Engineer: The target is ACR, from bacteria.

Target sequence: MVPRILARSATVLAVLLTATGLANAACRADRAEIVGPEGAVAAFRVEIADEPAERQQGLMNRESMGLGEGMLFVFPQQRPLAFWMRNTLIPLDIIFFDETGMLNVIQHGKPLDETSLPGGDSQYVLEINGGLAERMGIGEGSVLRHPAVDQDLAAAPCE

Starting minibinder: MLYFKNKKAEEIGKKIWKHLKKRLSKKEANELYDKVEQKVYEKNIDLDIKSKKDIKKILKKLGLEKDEEEVMKEVLEEILKE

Computed backbone of the complex, before any changes:
């Protein structure tokens, strides 16, 4: 349900009063939010990797990434996933989420390490600078909020 | 992500994606590619294609649904011609 379409077609007052129009600007394609058990939220500006070529490239050959930045990998369905740090020059926290957006596991990627890093049955993966997950309190019980998560399944829905 | 034994296998994966996009919608191609990628990884399938005999072995190991197998057969045969 696109707020700007509803705002123009139905009722201007209703759109202005909805949390999705004013309070939840964060549920944008370029922003991945992490919701903790007590409502603590981290947010990252993300590039989206949702096609095979993009998911294979990932952050390869990047010499740096801003602390507030990341890459969100989106798979067509939940399945056993494994990642690696082939051609990846910066340390990464690799955060795997299931089809509901619930965190499965955090792997710590070392630059250029081609060891397989398993993520269990997952559908979304967020890559951020190494060490940030711990510093921001991202761990067990964390939930990804992003429009790419199937909203019928989402543990932290956009609306 | 997809675990290829060598650079030749990675190149075949890129060709699979290229040819799937020609035959299917973006959504369908992405879904089939991901399924194939999963099966190649899980079953350690060798994607070194030198003949139609190799294609038959790959398709058998993939174990795809009938219409998916038909699409993949055409894709792999196109790759063999290259």
């Amino acid at each position: 349900m696109v707020p700007r379409i509803l705002a123009r077609s139905a009722t201007v007052l209703a759109v202005l009063l909805t949390a999705t129009g004013l309070a939840n600007a964060a549920c944008r394609a370029d922003r991945a939010e992490i919701v903790g058990p007590e409502g603590a939220v981290a947010a990252f500006r993300v590039e989206i990797a949702d096609e095979p070529a993009e998911r294979q490239q990932g952050l390869m050959n990047r010499e740096s990434m801003g602390l507030g930045e990341g890459m969100l990998f989106v798979f067509p369905q939940q399945r056993p996933l494994a990642f690696w740090m082939r051609n990846t020059l910066i340390p990464l926290d690799i955060i795997f989420f299931d089809e509901t957006g619930m965190l499965n596991v955090i792997q710590h990627g070392k630059p250029l390490d081609e060891t397989s890093l398993p993520g269990g049955d997952s559908q979304y993966v967020l890559e951020i600078n190494g060490g940030l997950a711990e510093r921001m309190g991202i761990g067990e019980g964390s939930v990804l909020r992003h429009p790419a998560v199937d909203q019928d399944l989402a543990a932290a829905p956009c609306e | 992500m997809l675990y290829f034994k060598n650079k030749k296998a990675e190149e075949i994966g890129k060709k699979i994606w290229k040819h799937l996009k020609k035959r299917l919608s973006k959504k369908e191609a992405n879904e089939l590619y991901d399924k194939v990628e999963q099966k190649v990884y899980e079953k350690n399938i060798d994607l070194d294609i030198k003949s139609k005999k190799d294609i038959k072995k790959i398709l058998k190991k993939l174990g795809l649904e009938k219409d998916e197998e038909e699409v993949m057969k055409e894709v792999l045969e196109e790759i063999l011609k290259e």

All structures and outcomes here are computed predictions about the interface, not measurements.

What does replacing binder Asp34 with Met do?

Analyst: Predicted affinity decreases sharply. From helix 2, Asp34 rests against target Pro76 and forms a salt bridge with target Arg79. Met still touches both and reaches target Phe75, but it has no charge. The added nonpolar contact seems a poor trade for the ion pair.

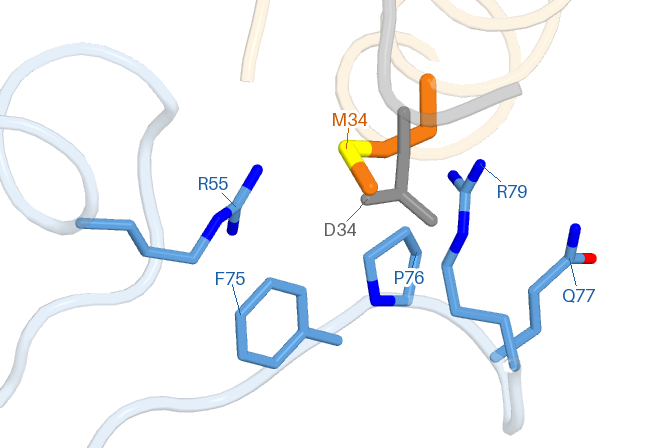
Asp34 to Met, with the old side chain gray, the new one orange, and target residues including Phe75, Pro76 and Arg79 blue. In every panel, a dashed line is a polar contact in that particular model; some don't hold up in repeat predictions, and the text doesn't count them.

Engineer: And binder Glu37 to Lys, a turn along that helix?

Analyst: It is computed to be strongly unfavorable. Glu37 also pairs with target Arg79, and with Lys the binder cannot be placed reliably. Repulsion between the positive charges is a likely cause.

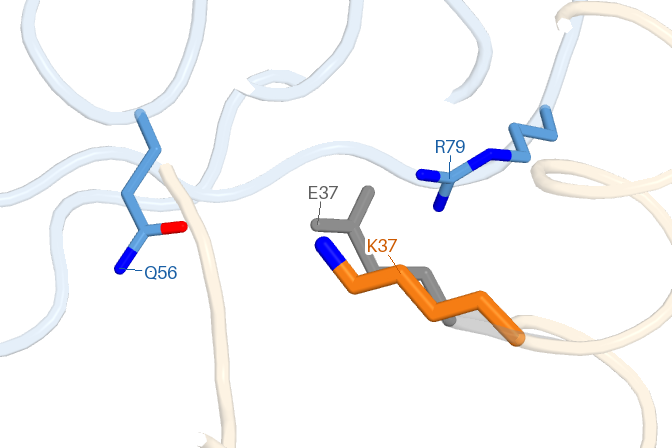
Binder Glu37 to Lys, near target Gln56 and Arg79.

Engineer: What about Trp17 to Arg, in the binder's first helix?

Analyst: Predicted affinity decreases greatly. Trp17 lies against target Glu51 and Pro52. Arg keeps Pro52, adds target Ala53 and hydrogen bonds to target Gln56, but leaves Glu51. Binder Asn30 also loses its hydrogen bonds to the target, so the broad ring may help seat this whole region.

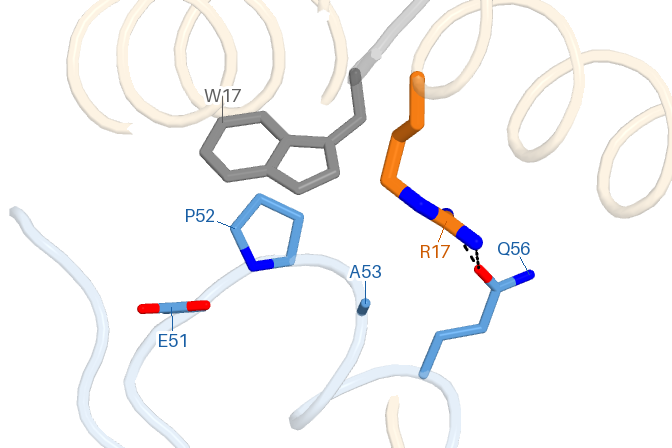
Binder Trp17 to Arg, with target Glu51, Pro52, Ala53 and Gln56.

Engineer: Suppose the binder takes Tyr3 to Asn, Asp34 to Trp and Glu42 to Val together.

Analyst: That variant is computed to be highly unfavorable, and its docking is uncertain. It removes the ring lying on target Trp84 and an acid paired with target Arg79, while Glu42 only grazes target Pro80. The blame cannot be assigned to one replacement.

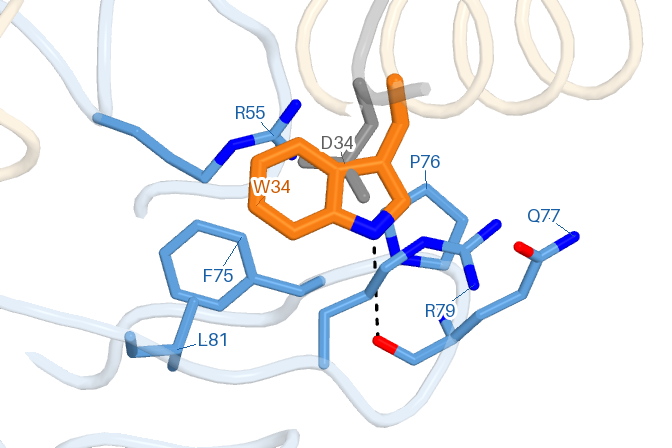
Binder Asp34 to Trp, among target Phe75, Pro76 and Arg79.

Engineer: How do binder Met1 to Tyr, Phe4 to Trp and Asn30 to Glu fare?

Analyst: Predicted affinity decreases steeply. In the incumbent, Met1 sits against target Phe75 and Phe83, Phe4 brushes target Gln56, and Asn30 hydrogen bonds to the target's Arg55 and Asp50 backbone. The variant has no dependable placement, so its contacts cannot reveal the cause.

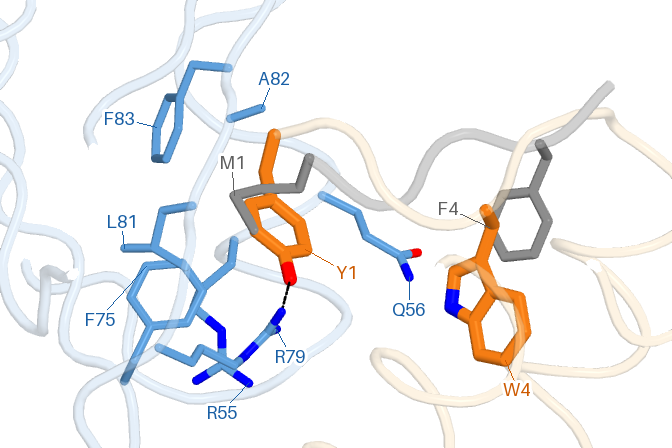
Binder Met1 to Tyr and Phe4 to Trp, near target Gln56, Phe75 and Phe83.

Engineer: And binder Leu2 to Val, Glu10 to Gln and Asp34 to Tyr?

Analyst: The combination is computed to be unfavorable, and the binder shifts. Tyr34 touches target Phe75, Pro76, Gln77 and Arg79, with a hydrogen bond from its backbone to that arginine. However, Val2 loses a light contact with target Trp84, and the salt bridges from Glu10 to target Arg86 and Asp34 to target Arg79 disappear. Those losses may outweigh the extra packing.

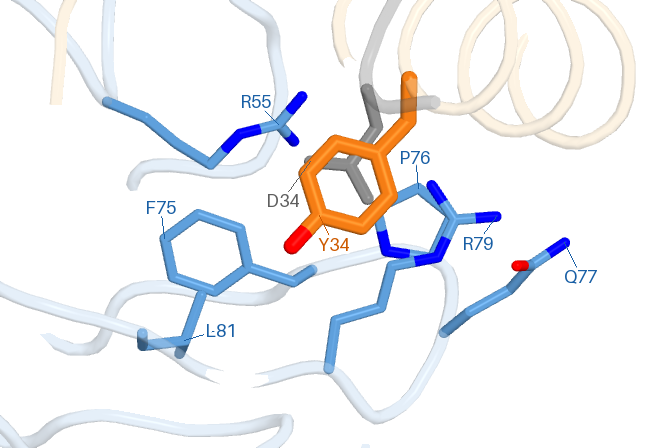
Binder Asp34 to Tyr, with target Phe75, Pro76, Gln77 and Arg79.

Engineer: What does binder Asp34 to Gln do alone?

Analyst: Predicted affinity decreases. Gln retains the packing against target Pro76 and Arg79 and hydrogen bonds to the target's Gln77 backbone. That bond may explain why it costs less than Met, but neither supplies the salt bridge, and with both, binder Gln38 loses contact with target Arg79.

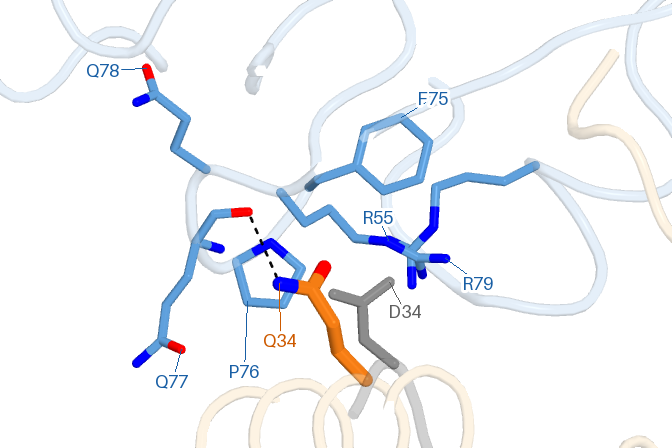
Binder Asp34 to Gln, beside target Pro76, Gln77 and Arg79.

Engineer: How about binder Asn30 to Met?

Analyst: This is computed to be unfavorable. Asn's amide links helix 2 to the target's Asp50 backbone and Arg55. Met loses those hydrogen bonds and only skims target Asp50 and Pro76, suggesting that the spot suits a compact group able to both donate and accept.

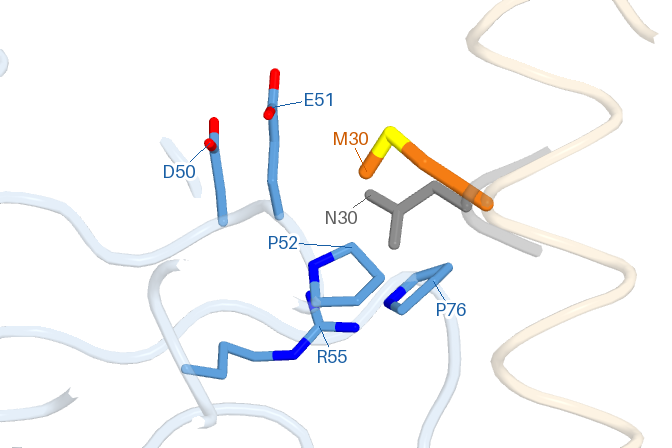
Binder Asn30 to Met, near target Asp50, Arg55 and Pro76.

Engineer: And binder Met1 to Gln?

Analyst: Predicted affinity increases, and this variant replaces the starting design as the incumbent. Where Met lies on target Phe75 and Phe83, Gln settles among target Gln56, Gln57, Met60 and Trp84. Its side chain hydrogen bonds to the target's Thr88 and Arg86 backbone, and its backbone to the target's Glu127 and Trp84 backbone. Binder Leu2 now covers the two phenylalanines, so the terminal loop appears to gain a polar anchor while keeping that hydrophobic patch occupied.

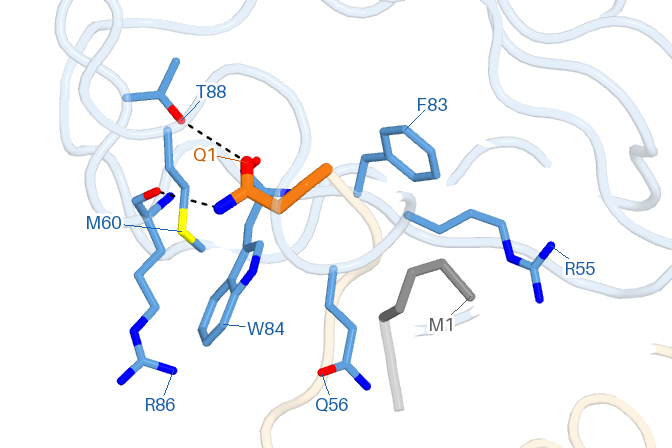
Binder Met1 to Gln, with the old binder laid onto the new pose, near target Met60, Trp84, Arg86 and Thr88.

Engineer: From there, what does binder Leu2 to Tyr do?

Analyst: Predicted affinity decreases. Tyr keeps contact with target Phe75 and Phe83 and adds others, including a hydrogen bond to target Arg79, but its backbone no longer bonds to target Trp84. The larger ring may pull the loop out of alignment.

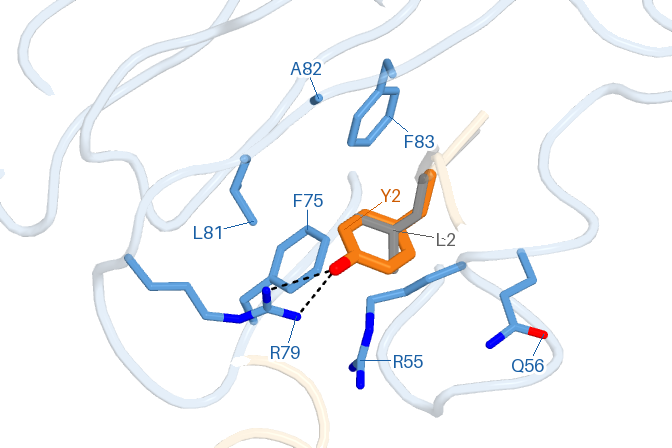
Binder Leu2 to Tyr, among target Arg55, Phe75, Arg79 and Phe83.

Engineer: What about binder Gln1 to Glu, Asp34 to Ser and Glu37 to Gly?

Analyst: Together they are computed to be very unfavorable, leaving no trustworthy binding arrangement. Both acids facing target Arg79 are gone, Glu1 lacks the amide that donates to the target's Arg86 backbone, and Gly tends to weaken helices. Any of these could contribute.

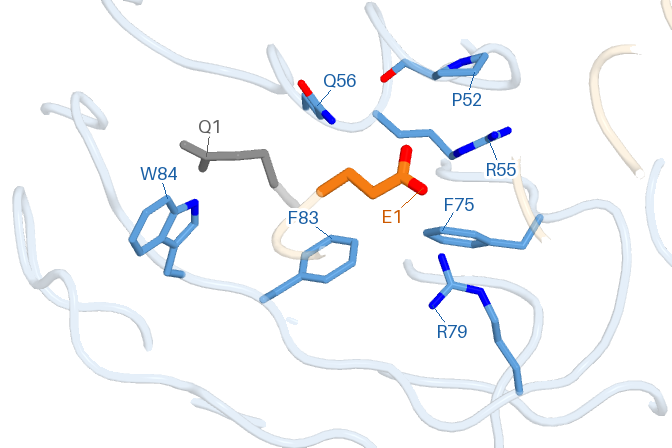
Binder Gln1 to Glu, with the variant laid onto the earlier pose, near target Gln56, Phe83 and Trp84.

Engineer: And binder Glu42 to Leu?

Analyst: Predicted affinity is essentially unchanged. Either side chain only grazes target Pro80, consistent with a peripheral position. Binder Glu37 loses a hydrogen bond to target Gln56 at no evident cost, and the incumbent stays.

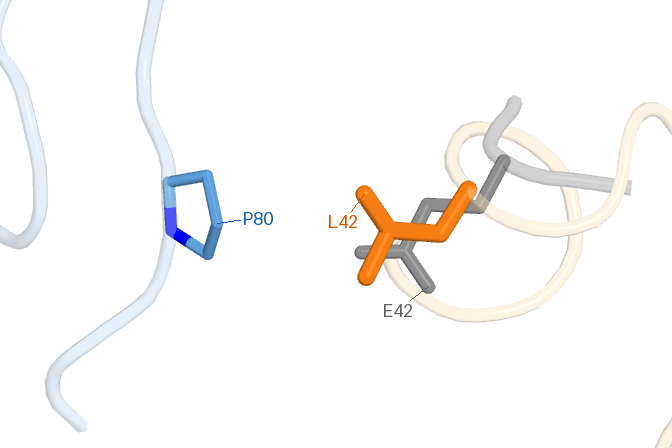
Binder Glu42 to Leu, beside target Pro80.

Engineer: How do binder Tyr3 to Phe, Lys14 to Leu and Gln38 to Phe fare?

Analyst: They are computed to be favorable, and all three carry forward. Phe3 keeps Tyr's contacts with target Ala82, Phe83, Trp84 and Ser116. Lys14 has no stable partner, whereas Leu meets target Ala53 and Gln56. Phe38 extends Gln's contact with target Arg79 to Pro80. Target Gln56 also gains packing from binder Glu10 and loses its bond to binder Glu37. Broader nonpolar contact plausibly helps, though no replacement can be credited individually.

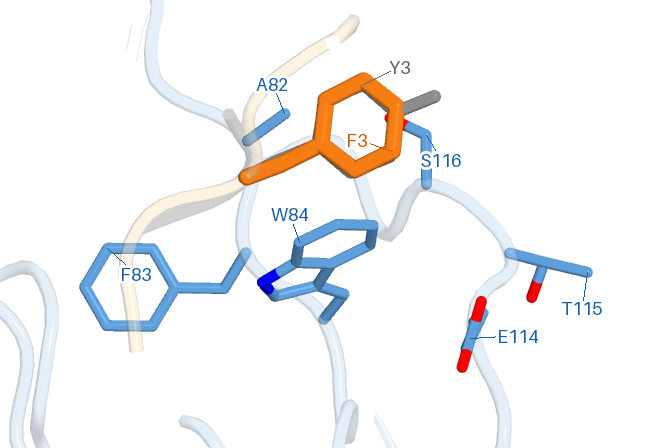
Binder Tyr3 to Phe, with target Ala82, Phe83, Trp84 and Ser116.

Engineer: What does binder Phe4 to Leu do?

Analyst: Predicted affinity decreases. Both side chains lie against target Gln56, so the contacts do not explain the difference.

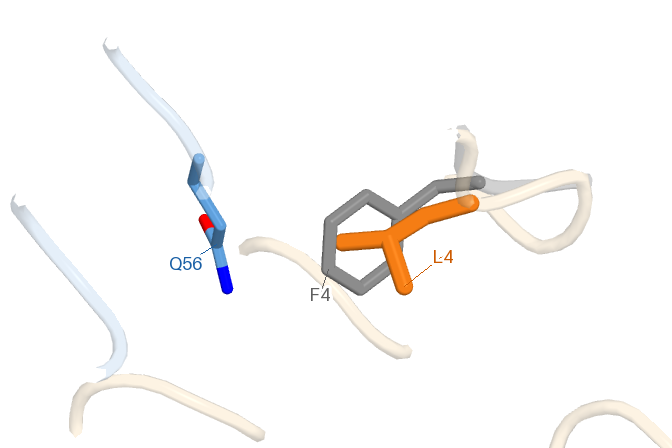
Binder Phe4 to Leu, beside target Gln56.

Engineer: And binder Leu2 to Phe, Phe3 to Tyr and Trp17 to Tyr?

Analyst: That set is computed to be unfavorable. All three positions keep their contacts, with Phe2 adding packing against target Arg55 and Arg79, and Tyr17 a hydrogen bond to target Glu51. Elsewhere, binder Gln1 exchanges its bond to target Thr88 for bonds to target Trp84 and Arg86, and binder Asp34 loses packing against target Arg79. Bulk at position 2 may disturb these anchors, but the variant does not isolate it.

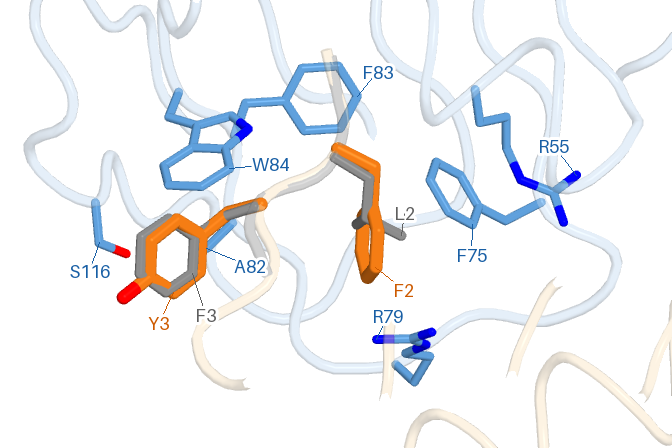
Binder Leu2 to Phe and Phe3 to Tyr, near target Phe75, Arg79, Phe83 and Trp84.

Engineer: What about Lys52 to Glu, in the binder's third helix?

Analyst: Predicted affinity stays about level. Neither residue holds a lasting contact with the target, which probably explains why reversing the charge matters little. The incumbent keeps Lys.

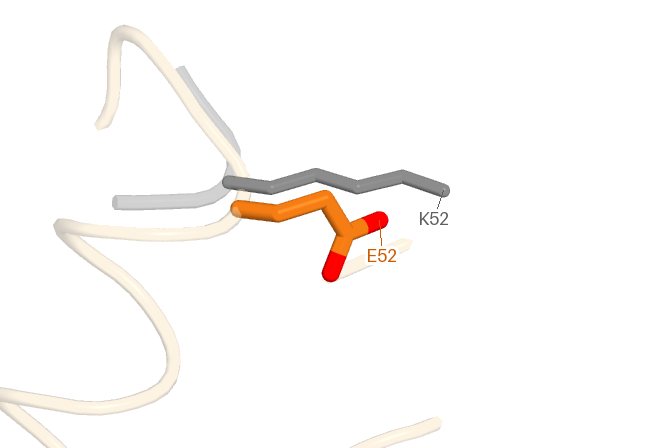
Binder Lys52 to Glu, with no target residue close enough to draw.

Engineer: And binder Leu2 to Asn, Phe4 to Trp and Leu14 to Ala?

Analyst: Predicted affinity decreases sharply. Asn2 touches only target Gln56, giving up target Phe75 and Phe83 and the backbone bonds to target Arg55 and Trp84. Trp4 scarcely reaches target Gln56, and Ala14 loses Leu's packing. Binder Gln1 also leaves target Met60 and loses its backbone pairing with target Trp84, suggesting that the loop slips out of register.

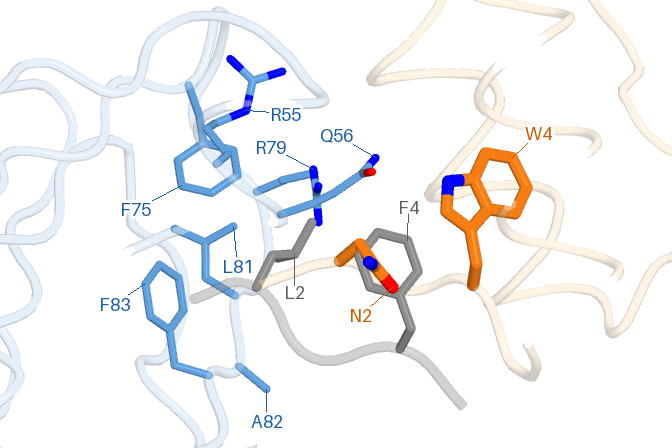
Binder Leu2 to Asn and Phe4 to Trp, near target Gln56, Phe75 and Phe83.

Engineer: Which design comes out best?

Analyst: The one carrying Met1 to Gln, Tyr3 to Phe, Lys14 to Leu and Gln38 to Phe. Its predicted affinity is far above the starting design's, and its interface is modelled with confidence.

Final sequence: QLFFKNKKAEEIGLKIWKHLKKRLSKKEANELYDKVEFKVYEKNIDLDIKSKKDIKKILKKLGLEKDEEEVMKEVLEEILKE

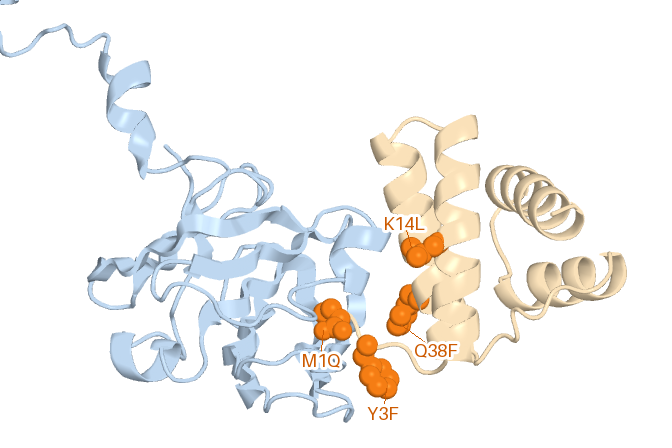
The whole final complex, with the target pale blue, the binder pale orange, and side chains that differ from the start as orange spheres.

Engineer: So what does this target want from a binder?

Analyst: The predictions favor a terminal loop whose backbone hydrogen bonds to target Arg55, Ala82 and Trp84. Its preferred side chains are Gln1 as a polar anchor, Leu2 over target Phe75 and Phe83, an aromatic ring at position 3, and Phe at position 4.

On the binder's helices, they favor acids at 34 and 37 facing target Arg79, Asn30 for hydrogen bonding, and Trp17 against target Glu51 and Pro52. Nonpolar side chains at 14 and 38 are favorable as part of a combined change. Binder Glu10 and Lys26 retain salt bridges to target Arg86 and Glu51, though neither is tested alone.

The predictions argue against removing or reversing the charges facing target Arg79, putting Arg at binder position 17 or Met at 30, and swapping binder Leu2 for a ring or a small polar group. Extra contacts can still accompany lower predicted affinity when a salt bridge or backbone hydrogen bond is given up.